# Editing a minibinder against a Fusobacteriota response regulator domain

The target is a response regulatory domain-containing protein from Fusobacteriota, and the sequence used may represent just one domain.

Target sequence: MKKILIIDDDDNIRRLLKSTLAGIAEVYEADFGKLGFNIFREESPDMILLDIMLPDTSGVELLQKIRDEDMDVKVVMITAYETIKSVIEIMNLKISGYITKPFIVRDVRQKISKLLES

The starting design is an 86-residue minibinder: NKKEITLEQLLKLLSEAKSEKEVEFVVVLLKLLAKYFSVDEFKEHFGEYMVRRKKKKELTKKQEKILREAYEKVVEQMEKNEEKAQ

Computed backbone of the complex, before any changes:
């Protein structure tokens, strides 16, 4: 079964995403960037759902650290800020997609399922 | 071009930030992008942005202060980057 790591400091969002992904992935959770990075190294997830605004770091900085070690893990950014797409593009950071807050649960499940199969 | 559009979007987001956390977040993004602009490019685009927003009466005095303080921090970072490249 595929492993998905959710890094988001909002308990409600993490609970919603965990429920959304039930049956399609084993879910790991982190509520701040340092914990998320440790779990990434320990569990080697197939996909990371990464919130941009974390209490201890930005999601862009964390993505850069992840890419320093693993160019292949699928990363989907969760953001309320459309501008992040352009920042990531300028920095040439590889990602698999974006989930814009607020999101529709069914659309997220379909998107994540599709990305896990590719 | 994409760099100009992104800078304008970040400056807009900065001026509209509702909290100090959001201001810090956008400043961090601007500093990360500082490696991808020359200091002259940034100064030119920032100046054009300020003129345009003032003509449209889209900036309060508080928003201008936030923008200028962030500008100083980013320019300082860019100048450090160029000194190291020499």

The site on the target combines helical residues (V60, E61, T83, I84, S86, V87, E89, I90 and M91) with loop residues (D9, I52, M53, L54, P55, S58 and Y81). The binder meets it with its first two helices. All structures and binding effects described here are computed, and none is measured.

Each mutant is compared with the parent, meaning the best design so far. Edits always name binder residues.

## L13Y

The predicted outcome for L13Y, relative to the parent, is a large loss. L13, in helix 1, rests against target Y81, whereas the tyrosine finds no lasting partner. Binder Q9 also loses target T83, and binder F25 loses target S58. The larger, more polar ring probably fits poorly where leucine sits, so the parent is kept.

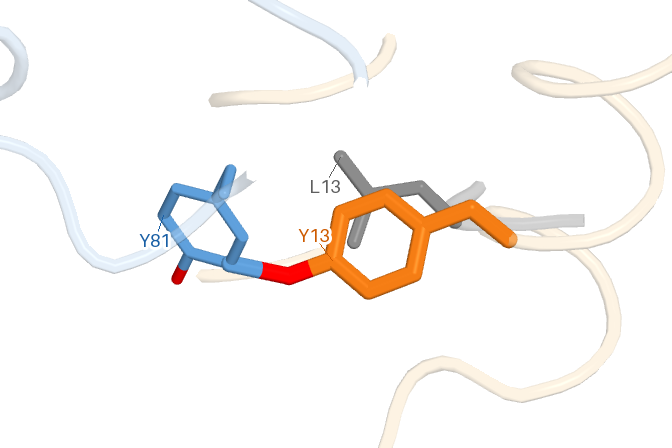
L13Y beside target Y81, with the old side chain in gray, the new one in orange and target residues in blue. Only one of the repeated predictions is pictured each time, with dashes for its possible hydrogen bonds; a bond that most other predictions lack is treated as absent in the text.

## E22K

Put simply, E22K is predicted to make the binder hold the target much less tightly. E22, in helix 2, hydrogen-bonds to target Y81. Lysine still touches that residue but cannot accept a hydrogen bond, and binder Q9 leaves target T83. This discarded edit both removes a bond and reverses a charge, so it cannot tell us which matters.

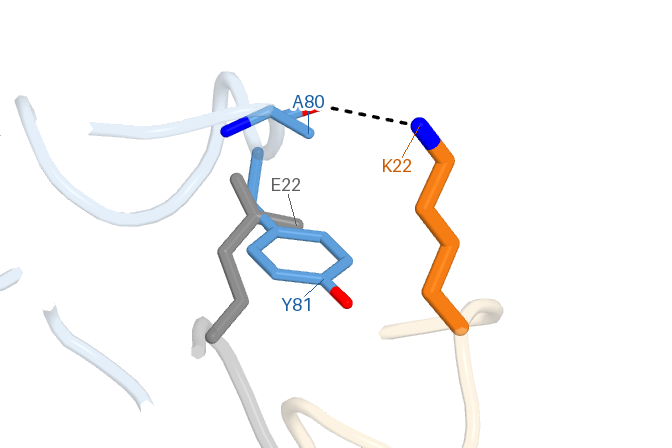
E22K near target A80 and Y81, with the old binder overlaid on the new pose.

## L29A + L32V

The L29A + L32V change hurts predicted binding. In helix 2, L29 covers target V60 and I84, and L32 covers target V60, E61 and M91. Alanine reaches only M91 of the target, while valine keeps E61 and M91. The binder shifts, making new helix 1 contacts with target S86 and I90 but breaking the salt bridge from binder K2 to target E89. The shorter side chains may underfill this hydrophobic surface, and the pair is dropped.

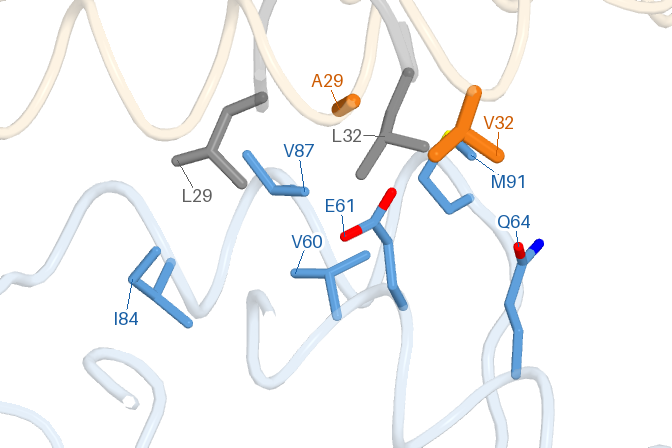
L29A + L32V among target V60, E61, I84, V87 and M91.

## L29D

Against the parent, L29D gives a large predicted loss and is rejected. No reliable bound arrangement emerges, so the aspartate's contacts are unknown. A likely cause is that it puts a charge where leucine meets nonpolar target V60 and I84. Burying a carboxylate strips away its water, which is costly without a polar partner.

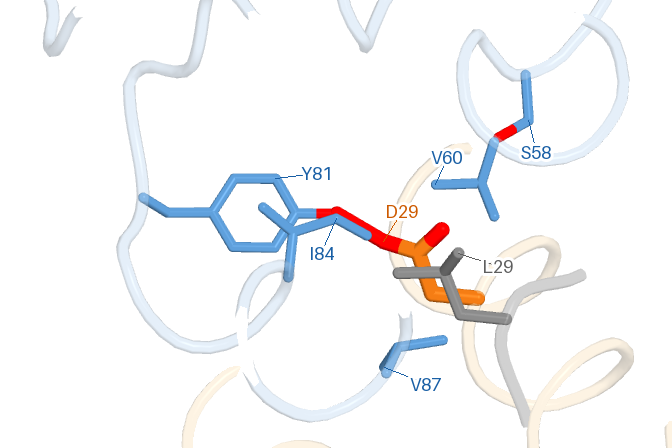
L29D with target V60, I84 and V87 nearby.

## K2F + L13V

K2F + L13V is expected to loosen the binder's grip greatly. Phenylalanine cannot form K2's salt bridge to target E89, and valine has less reach than L13 toward target Y81. The mutant has no dependable docking position, and neither helix 1 edit can be blamed individually. The parent stands.

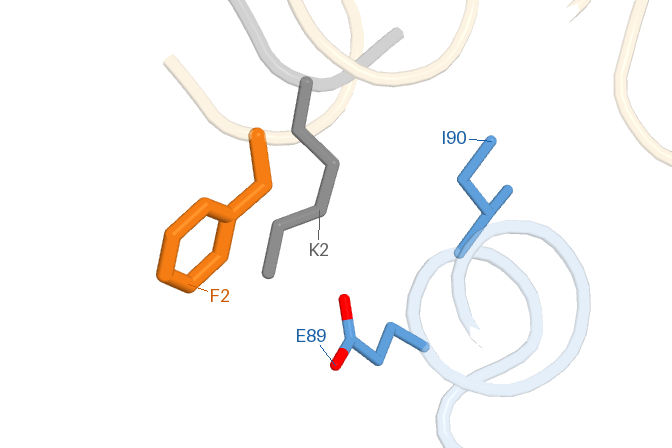
K2F near target E89 and I90.

## L10S + F25S

The L10S + F25S change severely hurts modelled binding. L10, in helix 1, lies against target T83 and V87, but serine only grazes T83. F25, in helix 2, spans target I52, M53, S58, Y81 and I84, of which serine retains M53 and Y81. Binder Q9, K21 and E22 lose interactions too. Replacing both hydrophobic side chains with small polar ones probably removes too much buried surface, and the mutant is discarded.

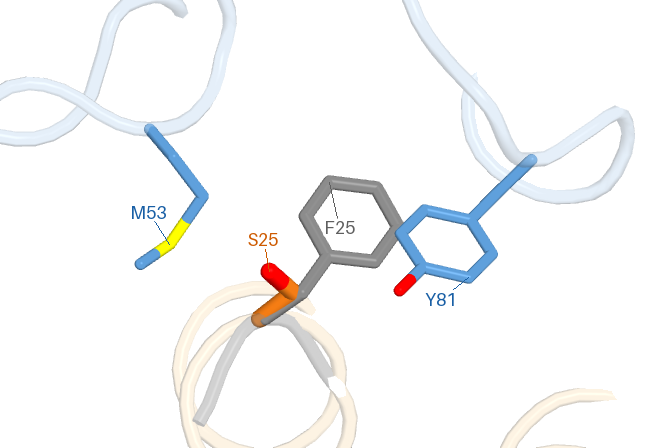
F25S beside target M53 and Y81, with the old binder overlaid on the new pose.

## T6F + L33Y

For T6F + L33Y, the computed outcome is a large loss. In the parent, T6 of helix 1 touches target S86 and I90, while L33 of helix 2 touches target V87 and I90. Two aromatic rings could crowd this stretch of target helix, but the mutant's placement is too uncertain to show it. Neither edit is kept.

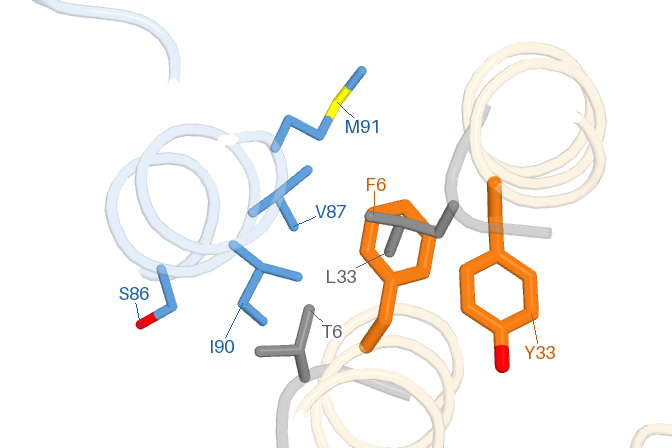
T6F + L33Y near target S86, V87, I90 and M91.

## E22L

With E22L, the binder is predicted to hold about as tightly as before, so the parent stays. Leucine trades the hydrogen bond to target Y81 for nonpolar contact, while binder F25 loses touch with that tyrosine. The bond therefore seems replaceable, and the trouble with E22K may lie in lysine's positive charge.

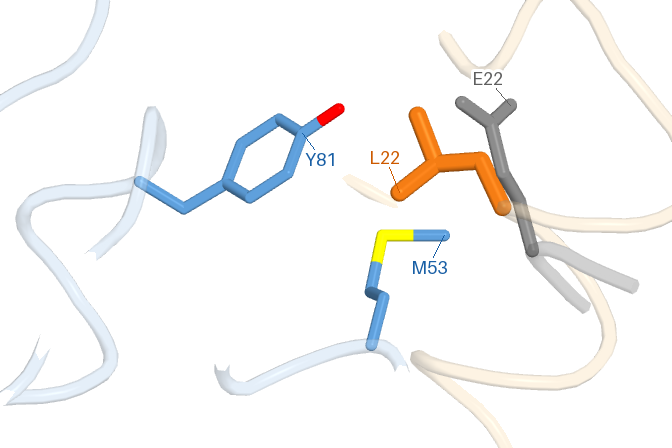
E22L near target M53 and Y81.

## Q9N

The Q9N change is roughly neutral for predicted binding and is not adopted. Q9, in helix 1, leans on target T83, which the shorter asparagine hardly reaches. This contact apparently contributes little, so its disappearance is unlikely to explain the earlier losses.

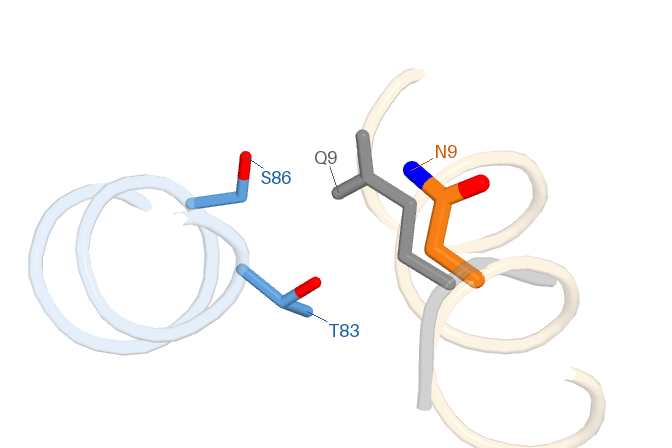
Q9N near target T83 and S86.

## Q9L + L29I

Compared with the parent, Q9L + L29I is a predicted loss. L9 extends beyond target T83 to S86, V87 and I90, while I29 exchanges target V60 and I84 for V87. The binder moves: K2 swaps its salt bridge with target E89 for a hydrogen bond to the backbone of target I90, and T6 loses its contacts. Broader packing at one position need not improve the whole fit, and the pair is dropped.

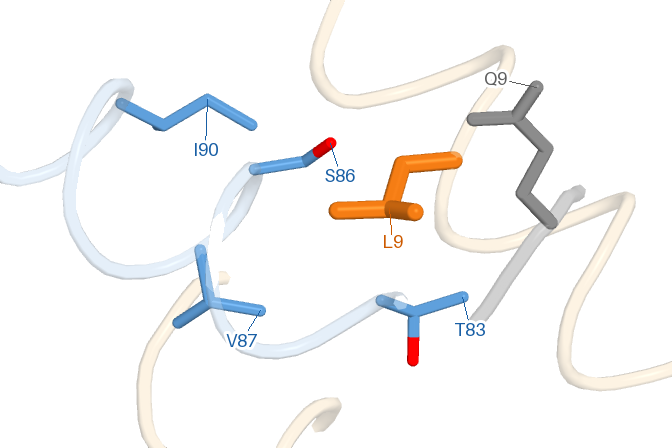
Q9L against target T83, S86, V87 and I90, with the old binder overlaid on the new pose.

## F42Y

F42Y is predicted to make the binder stick far less tightly and is rejected. F42, in helix 3, has no persistent contact with the target, yet the mutant yields no trustworthy complex. Interface contacts do not explain this. The added hydroxyl may disturb the binder's own packing.

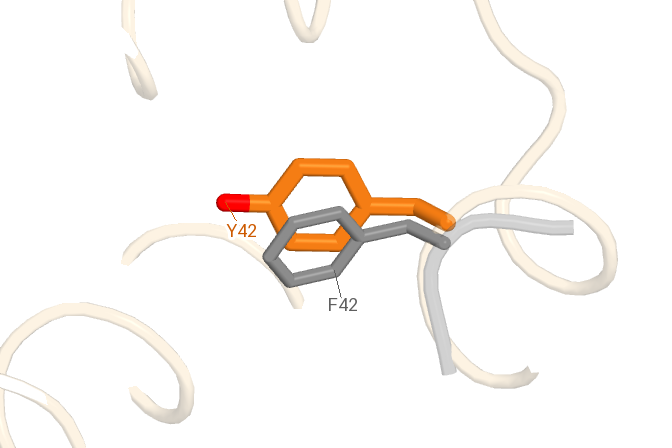
F42Y with the mutant overlaid on the parent's pose and no target residue close enough to draw.

## V26F

The V26F change helps predicted binding, and this mutant becomes the parent. V26, in helix 2, makes no sustained contact with the target, but phenylalanine reaches target Y81. The ring plausibly adds nonpolar contact with a tyrosine already bordered by binder L13, E22 and F25.

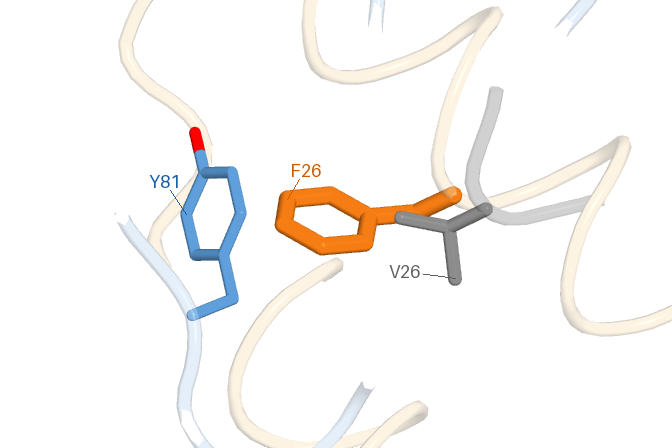
V26F beside target Y81.

## F25Y

Set against the new parent, F25Y is a predicted loss. Tyrosine keeps target I52, M53 and Y81 and hydrogen-bonds to target T79, but gives up target S58 and I84. Binder L10 and L13 also lose contacts, and a salt bridge that the parent makes between binder K21 and target D9 breaks. Accommodating the hydroxyl may cost more than its bond returns, so F25 stays.

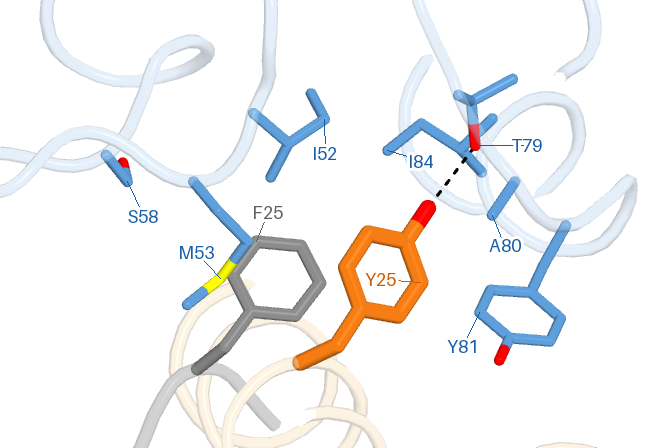
F25Y among target I52, M53, S58, T79, Y81 and I84.

## T6Y

In the prediction, T6Y makes the binder grip much less tightly. Tyrosine preserves contact with target S86 and I90 and adds a hydrogen bond to target E89, while binder Q9 gains one to target S86. However, binder L10 loses target T83 and V87, and binder L13 loses target Y81. The bulky ring may prop helix 1 away from the surface, which would also fit the T6F + L33Y result. T6 is retained.

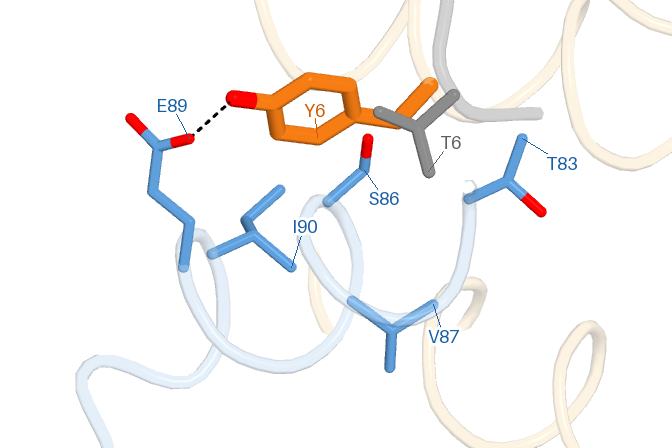
T6Y near target T83, S86, V87, E89 and I90.

## F26L + L32M

The F26L + L32M change badly hurts predicted binding and is discarded. L26 loses the phenylalanine's contact with target Y81, while M32 keeps leucine's partners, target V60, E61 and M91. Binder E22 gains packing against target Y81, and binder L10 loses target V87. Removal of the ring is a plausible cause given V26F, although methionine may contribute.

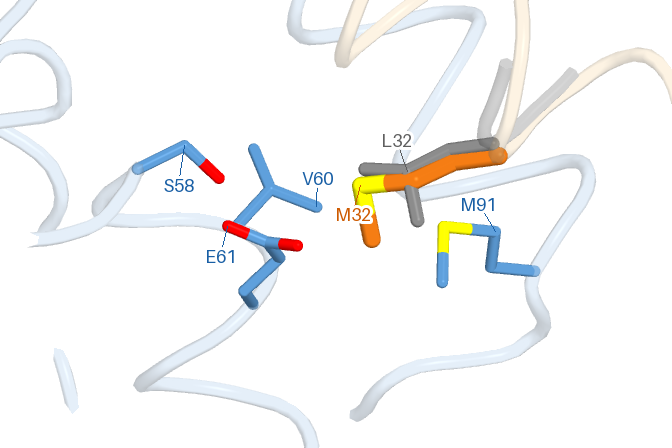
L32M near target S58, V60, E61 and M91.

## K2L + K21R

The predicted outcome for K2L + K21R is a gain, making this mutant the parent. L2 gives up the salt bridge to target E89 and contact with target S86, but still lies against target E89 and I90. In helix 2, R21 keeps lysine's salt bridge to target D9 and contact with target M53, and adds a hydrogen bond to the M53 backbone. Binder T6 gains a hydrogen bond to target S86, while binder L10 loses target V87. Arginine's guanidinium group suits several polar partners at once, but the benefit can be assigned only to the pair.

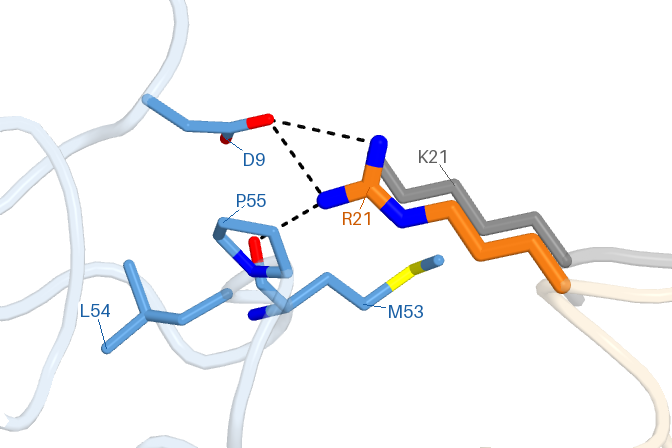
K21R near target D9, M53, L54 and P55.

## F25L

With F25L, the binder is expected to stick about as well as the parent, which is kept. Leucine holds target I52, M53 and Y81 but loses target S58 and I84, and binder R21 loses its backbone hydrogen bond. An aromatic ring thus seems optional here. F25Y loses the same two target contacts, which points to its hydroxyl or its wider disruption as the likelier problem.

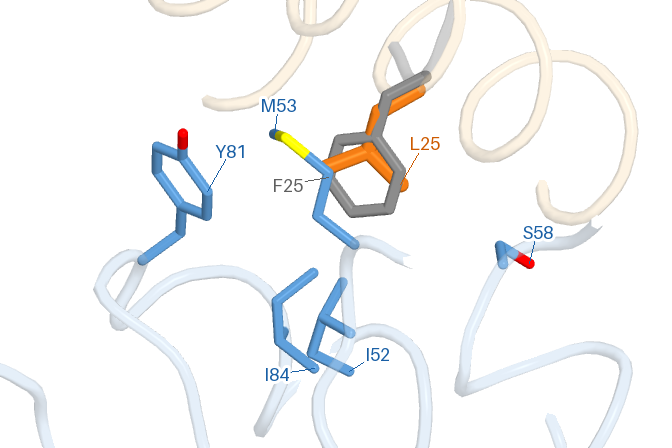
F25L among target I52, M53, S58, Y81 and I84.

## The resulting design

The best design carries K2L + K21R + V26F. It is predicted to bind better than the starting design, and its interface is modelled with confidence.

Final sequence: NLKEITLEQLLKLLSEAKSEREVEFFVVLLKLLAKYFSVDEFKEHFGEYMVRRKKKKELTKKQEKILREAYEKVVEQMEKNEEKAQ

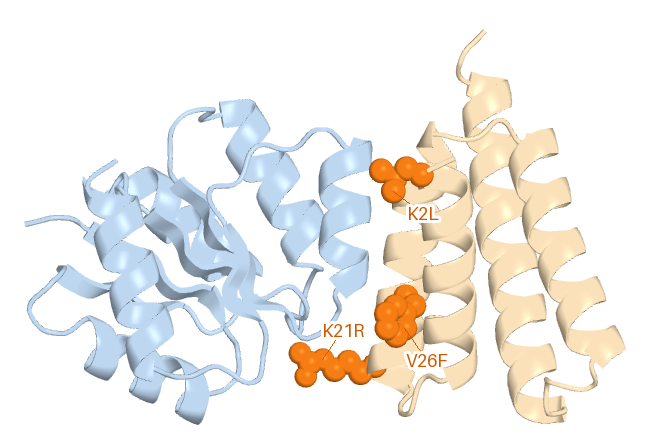
The final complex, with the target in pale blue, the binder in pale orange and side chains that differ from the start as orange spheres.

## What this target wants from a binder

The predictions favor nonpolar contact around target Y81, supplied by binder L13, F26 and a sizeable hydrophobic residue at position 25, either phenylalanine or leucine. Position 22 accepts glutamate or leucine. Along the target's helices, they favor keeping L10, L29 and L32, with L33 and Y36 against target I90, though most of this evidence comes from paired edits and Y36 is untested.

At the edges, the predictions favor compact threonine at binder position 6, and L2 together with R21, which engages target D9 and the M53 backbone. Position 9 tolerates glutamine or asparagine.

They disfavor aspartate at binder position 29, lysine at 22, and tyrosine at 6, 13, 25 or 42. On this largely hydrophobic site, an extra hydrogen bond appears worthwhile only when the surrounding packing largely survives.